User: The target is a Cthe-2314-like HEPN domain-containing protein from Enterobacteriaceae: MIKVSEGSEGIQITYREDYARDVFSRAVSLQNAYDTLNLSMEYLKRNTFIPSTFEFEKHYQYHLEHFYLSLFGLIDRCYSLVGKSIMLPDSVIDKIGNIQIIEKRLAENQHYFKLLDALRTLKSNQEGLRNTRNAIAHKNGVTNAHIEALDILGIALDYKSYFPEGFDFDKAEEIIRNGLSARTEKELELIRNTLVLDIENIFNNLEFIYNEVGNIELMDEIKYEY

The starting binder is a nanobody, numbered sequentially: QVQLQESGGGLVQPGGSLRLSCAASGRTRNISAMSWFRQAPGKEREFVATALRFLGLTFYADSVQGRFTVSRDNAKNTVYLQMNSLKPEDTAVYYCAILGSYSPGLEYNYWGQGTQVTVSS

Here is the predicted structure of the unmutated complex.
Amino acid sequence: MIKVSEGSEGIQITYREDYARDVFSRAVSLQNAYDTLNLSMEYLKRNTFIPSTFEFEKHYQYHLEHFYLSLFGLIDRCYSLVGKSIMLPDSVIDKIGNIQIIEKRLAENQHYFKLLDALRTLKSNQEGLRNTRNAIAHKNGVTNAHIEALDILGIALDYKSYFPEGFDFDKAEEIIRNGLSARTEKELELIRNTLVLDIENIFNNLEFIYNEVGNIELMDEIKYEY
Amino acid sequence: QVQLQESGGGLVQPGGSLRLSCAASGRTRNISAMSWFRQAPGKEREFVATALRFLGLTFYADSVQGRFTVSRDNAKNTVYLQMNSLKPEDTAVYYCAILGSYSPGLEYNYWGQGTQVTVSS
């Protein structure tokens, strides 16, 4: 933890105090992203939403996109936490492309090899979601077969005469909604459970750094906050 | 609104141990961190330890690292501080504080009344 140097000249904040505060702040930011991801999961367990001019599948897509945005934000914040933990400046940590810089810095020190492996495992386990990120940012949003089926069913109501007499569109919709909830919940729970294990592994490998920082004479090097 | 109730303070000899507890009640959803601070007479309040809700992460002041252990029971919204190898300089009023779900700048929103810990021969 942090020690304030009494009677020191200049700015009285020690480097260890700044470091610990900054690391803690990034851990809280990571926690907030995880909370948002879990909130999205709560909405995605529902088979109805608030009354709206938008159909069910649009509401569902909205919450599904928030799950993936929170997931990507959480991954980015894991890298930022590690970058801060190895004392990279905020100008590096907060810049686009920081992942490669952080991995390069970790690769330069054998004490960080397990931490580097933990970060790469997190990234690799989520590699298949790159298309989802692109769809959210640049295309028609995230989709799956059930969302597409609900869209098609909605269109089919305009062409009801092409369907067998007595076709129950409400029942078809109910079946697709229930399938969507059940399948998506299972898929997203797997993603979340994998993510939690990968994050735990990262923190297990950060513990050695925090113990080592506590033993380093960092207070004697820098008296000023960046 | 959140109410914090500390307990477990007292008088102990150097080298002894105490266990502090702090229970949060009221609007306790999404407490980001439950933390311990202390204030010795004539001194500024200083950070001691914190426990995050997420993954059981803990952070400690250098002066207590290795001697104190913070833990958290999220179901009971209770934080504990196990204080071992106590020294006379640990004598202070110990305060429980919580960091809410949105607290830019790490500003603690709610504080307990404090519990006295005295380490003296």

Model: All structures and outcomes here are computed predictions, with no binding measurements behind them.

User: Binder R53 forms a salt bridge with target D35, and meets Q31 through packing and a backbone hydrogen bond. Is binding lost with R53->G?

Model: Yes, predicted binding declines. The mutant has no reliable pose, but glycine cannot pair with D35 and may also loosen the CDR2 loop.

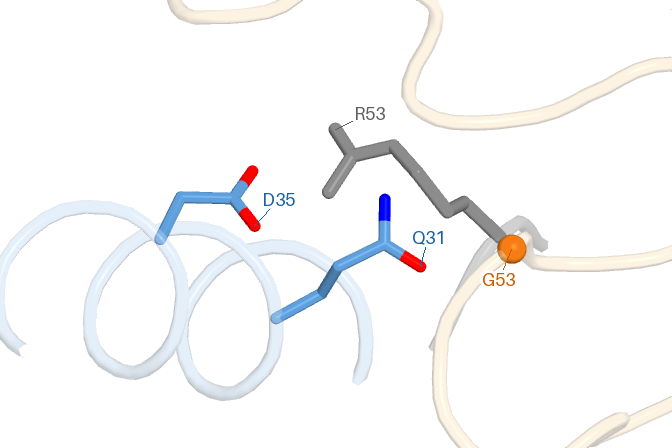
R53->G beside target Q31 and D35, with the old side chain gray, the new residue orange and the target's residues blue. In every panel, a dashed line is a polar contact in that particular model; only those that persist from model to model count as bonds in the text.

User: Binder S32, in CDR1, hydrogen-bonds to target Q31. What would you expect from S32->L?

Model: Expect weaker binding, likely. Its placement is uncertain. Leucine removes a hydroxyl and adds bulk, probably a poor trade at this polar spot.

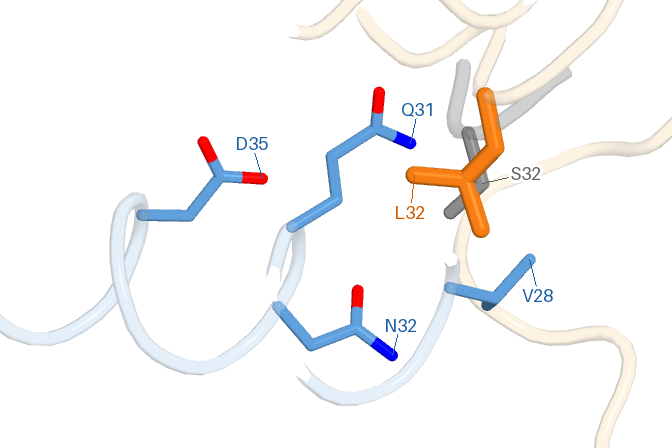
S32->L beside target V28, Q31, N32 and D35.

User: Binder F59, in CDR2, rests against target V23, F24 and A27. Label F59->I as gain, loss or neutral.

Model: A predicted loss, with no dependable pose. Branched isoleucine may cover this hydrophobic patch less well than a flat ring.

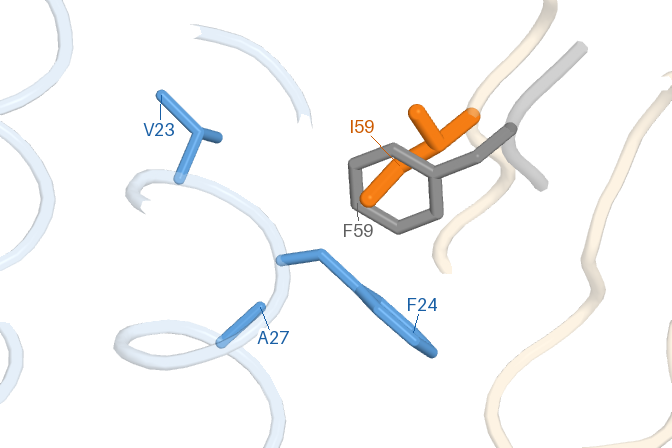
F59->I beside target V23, F24 and A27.

User: In the binder's CDR2, T50 touches target F24, while F54 contacts L30, Q31, Y34 and I199. Can T50->V + F54->V out-bind the starting design?

Model: No, it is predicted to fall short, and no clear pose emerges. Losing the broad ring is a plausible cause, but neither substitution is tried alone.

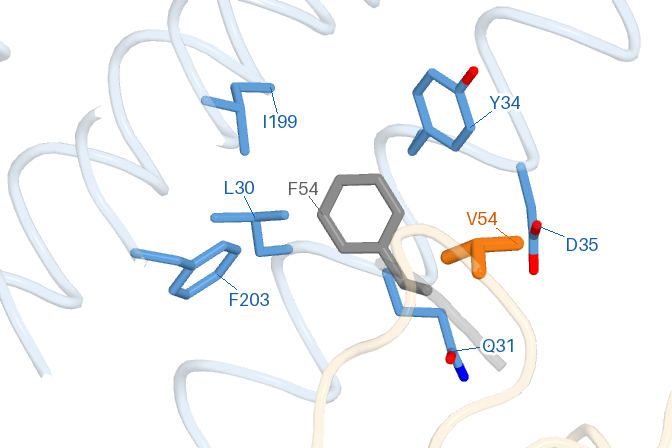
F54->V beside target L30, Q31, Y34, D35, I199 and F203.

User: Binder L55, in CDR2, lies against target I199, E200 and F203. After L55->W, does binding go down?

Model: No, predicted binding goes up instead, making this the working design. Tryptophan keeps those contacts and reaches target L30, Q31 and Y34, so it may help by spanning two helices. The pose shifts: binder S32 trades a hydrogen bond to Q31 for one to N32, and F54 leaves I199.

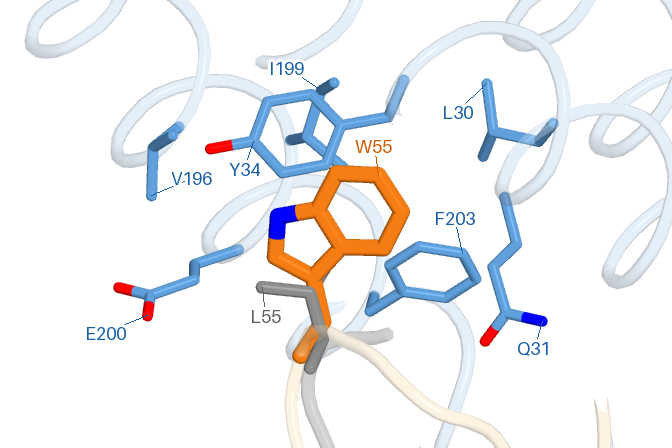
L55->W beside target L30, Q31, Y34, V196, I199, E200 and F203.

User: Binder W55 now reaches from target L30 across to F203. Is binding lost with W55->K?

Model: No, the prediction is a gain, and K55 is carried forward. Lysine lies against target E200, with a backbone hydrogen bond to it. In the shifted pose, binder F54 picks up L30 and V196, R53 reaches Y34, and L52 leaves A27. A flexible, positive side chain may suit the acidic neighborhood while leaving the hydrophobic patch to F54, though no salt bridge to E200 appears.

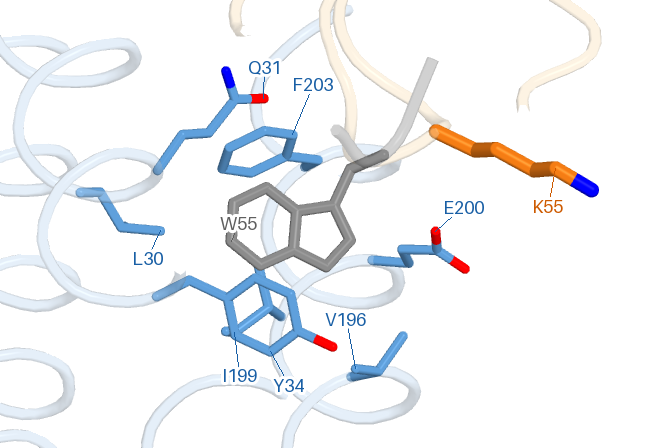
W55->K beside target L30, Q31, Y34, V196, I199, E200 and F203.

User: Binder L52 touches target F24, and F54 now sits among L30, Q31, Y34, V196, I199, E200 and F203. What would you expect from L52->H + F54->D?

Model: Expect much weaker binding, likely. No trustworthy pose results. Burying aspartate among hydrophobic residues and beside E200 should be costly, but the more polar histidine may share the blame.

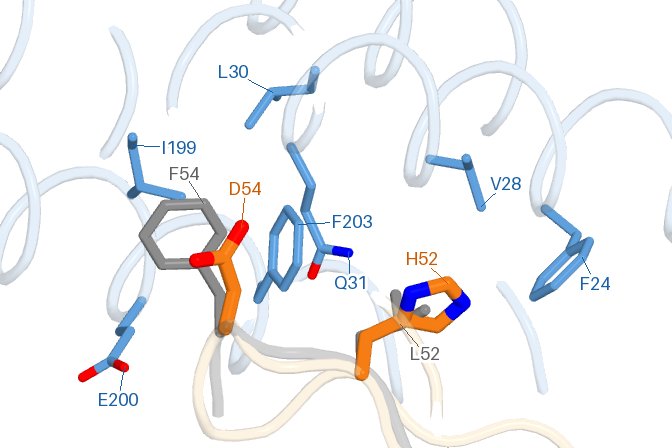
L52->H + F54->D, laid onto the earlier pose, beside target F24, V28, L30, Q31, I199, E200 and F203.

User: Binder N30, in CDR1, only grazes target D35. Is N30->S a gain, a loss or neutral?

Model: Neutral in the prediction, so N30 stays. Serine brushes D35 just as lightly, suggesting that either small polar residue fits this edge.

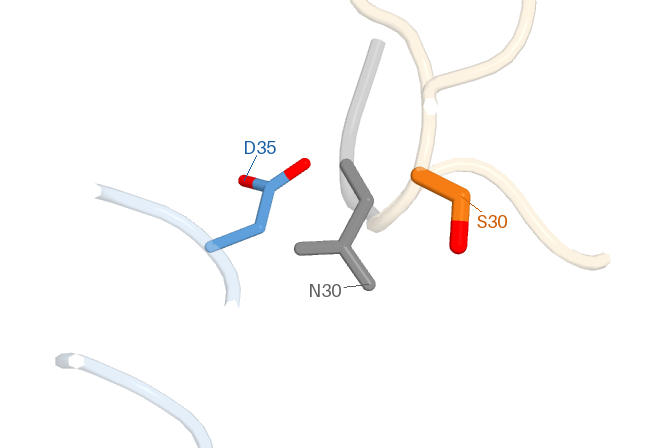
N30->S beside target D35.

User: Starting from that same faint contact with D35, can N30->R out-bind the working design?

Model: No, its modelled binding falls short. Arginine finds no lasting partner, while binder R53 loses target Y34 and binder S101 loses its hydrogen bond to D35. The longer side chain may disturb its neighbors, and a nearby acid does not guarantee a salt bridge.

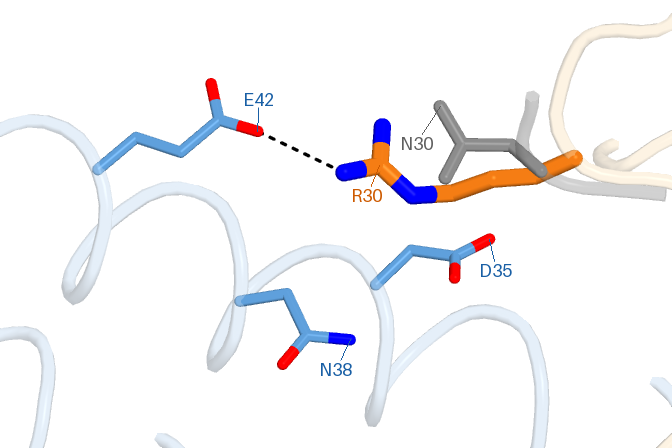
N30->R beside target D35, N38 and E42.

User: Binder L99, in CDR3, nestles against target F24 and V28. After L99->F, does binding go down?

Model: Yes, predicted binding goes down. The ring touches the same residues, but the pose shifts. The binder gains contacts with target A27 and N211, while R53 loses Y34, F54 loses E200, and K55 loses its backbone hydrogen bond. The extra bulk may push CDR2 out of position.

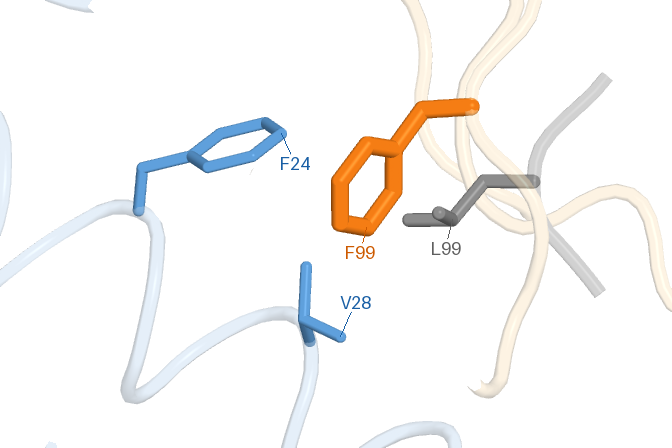
L99->F beside target F24 and V28.

User: Binder F59 now contacts target V23, F24 and Y210. Is binding lost with F59->L?

Model: Yes, computed binding declines. Leucine keeps those partners, but the binder shifts: L52 gains target A27 and V28, L57 gains A27, R53 loses Y34, and F54 loses V196 and E200. Together with the isoleucine mutant, this suggests that the ring's size or shape matters beyond hydrophobicity.

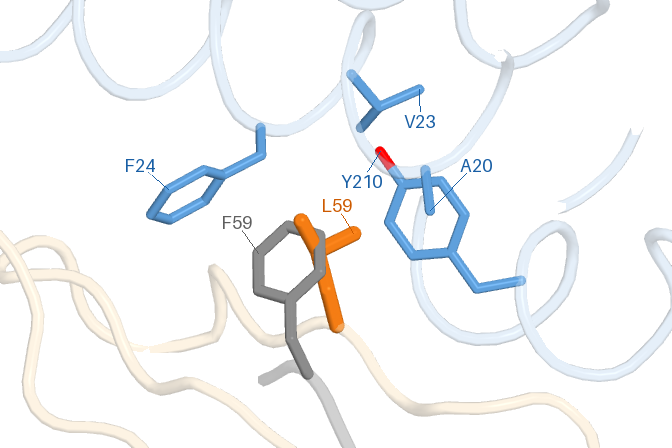
F59->L beside target A20, V23, F24 and Y210.

User: Neither binder R29, in CDR1, nor G100, in CDR3, touches the target consistently. What would you expect from R29->F + G100->L?

Model: Expect stronger binding, probably, and both join the working design. Neither new residue makes a steady contact. Binder Y102 gains target V28, while R53 loses Y34 and S101 loses hydrogen bonds to N32 and D35. The contacts do not explain the gain. Loop shape might, but neither substitution can be credited alone.

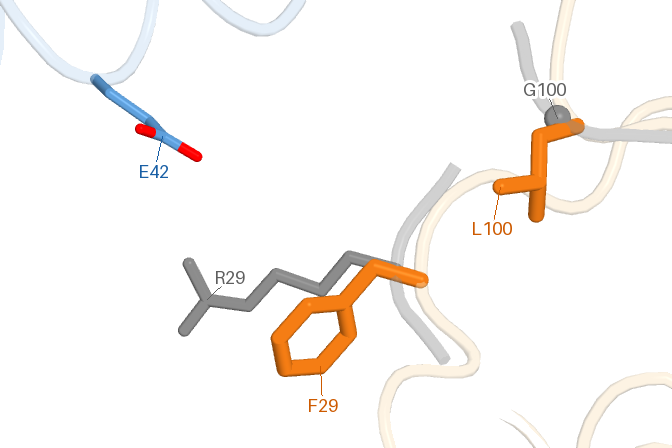
R29->F + G100->L, with target E42.

User: Binder L106, in CDR3, leans on target F24 and S25. Label L106->E as gain, loss or neutral.

Model: A large predicted loss. Glutamate holds no steady contact, probably because its charge suits the aromatic surface poorly. Binder L52 and L57 add contacts, but N30 leaves target D35, A33 leaves F24, and F54 loses its backbone hydrogen bond to Q31.

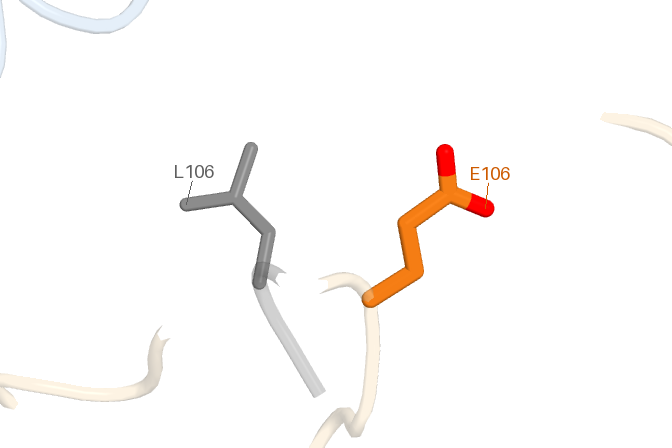
L106->E, with the earlier binder laid onto the new pose and no target residue near enough to draw.

User: Binder K55 touches target E200, with a backbone hydrogen bond, and Y102, in CDR3, touches V28. Can K55->N + Y102->G out-bind the working design?

Model: No, it is expected to fall short. N55 touches E200 without the hydrogen bond, and G102 trades V28 for a backbone hydrogen bond to target N32. Contacts also change at binder N30, L52 and L57. Losing the charge, the ring or both could be responsible.

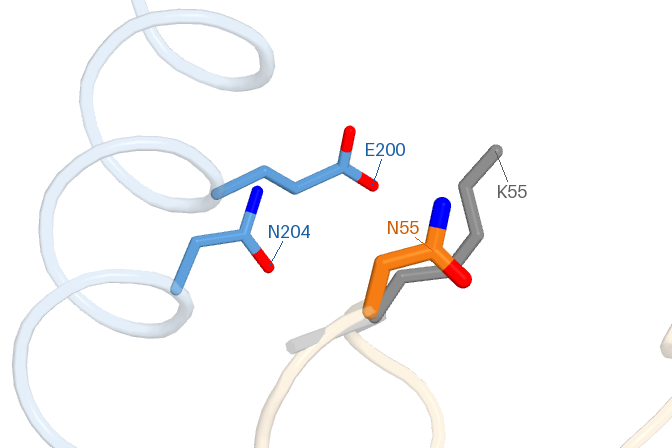
K55->N beside target E200 and N204.

User: Which design is best overall?

Model: The one carrying R29->F + L55->K + G100->L. Its predicted binding is far better than the starting design's, with moderate confidence in the modelled interface.

Its sequence is: QVQLQESGGGLVQPGGSLRLSCAASGRTFNISAMSWFRQAPGKEREFVATALRFKGLTFYADSVQGRFTVSRDNAKNTVYLQMNSLKPEDTAVYYCAILLSYSPGLEYNYWGQGTQVTVSS

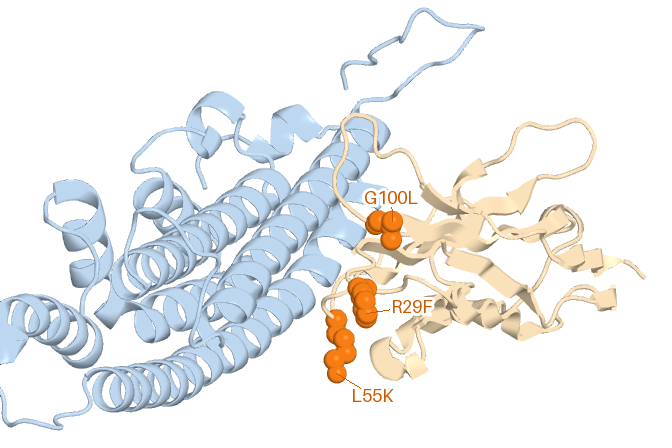
The final complex, with the target pale blue, the binder pale orange and the side chains of R29->F + L55->K + G100->L as orange spheres.

User: What does this target want from a binder?

Model: The predictions favor hydrophobic cover on two helical patches. Around target F24, they prefer an aromatic ring at binder position 59 and leucines at 99 and 106, with T50 and L52 alongside. Between target L30 and I199, binder F54 supplies a broad ring, though it is only ever changed in paired substitutions.

For polar contacts, they favor binder S32 at target Q31, R53 at D35, and lysine over tryptophan or leucine at 55, beside E200. Binder F29 and L100 help as a pair, apparently indirectly.

They disfavor acidic residues facing the hydrophobic patches, extra bulk at binder positions 30, 32 and 99, glycine at 53, and smaller aliphatic replacements for F59.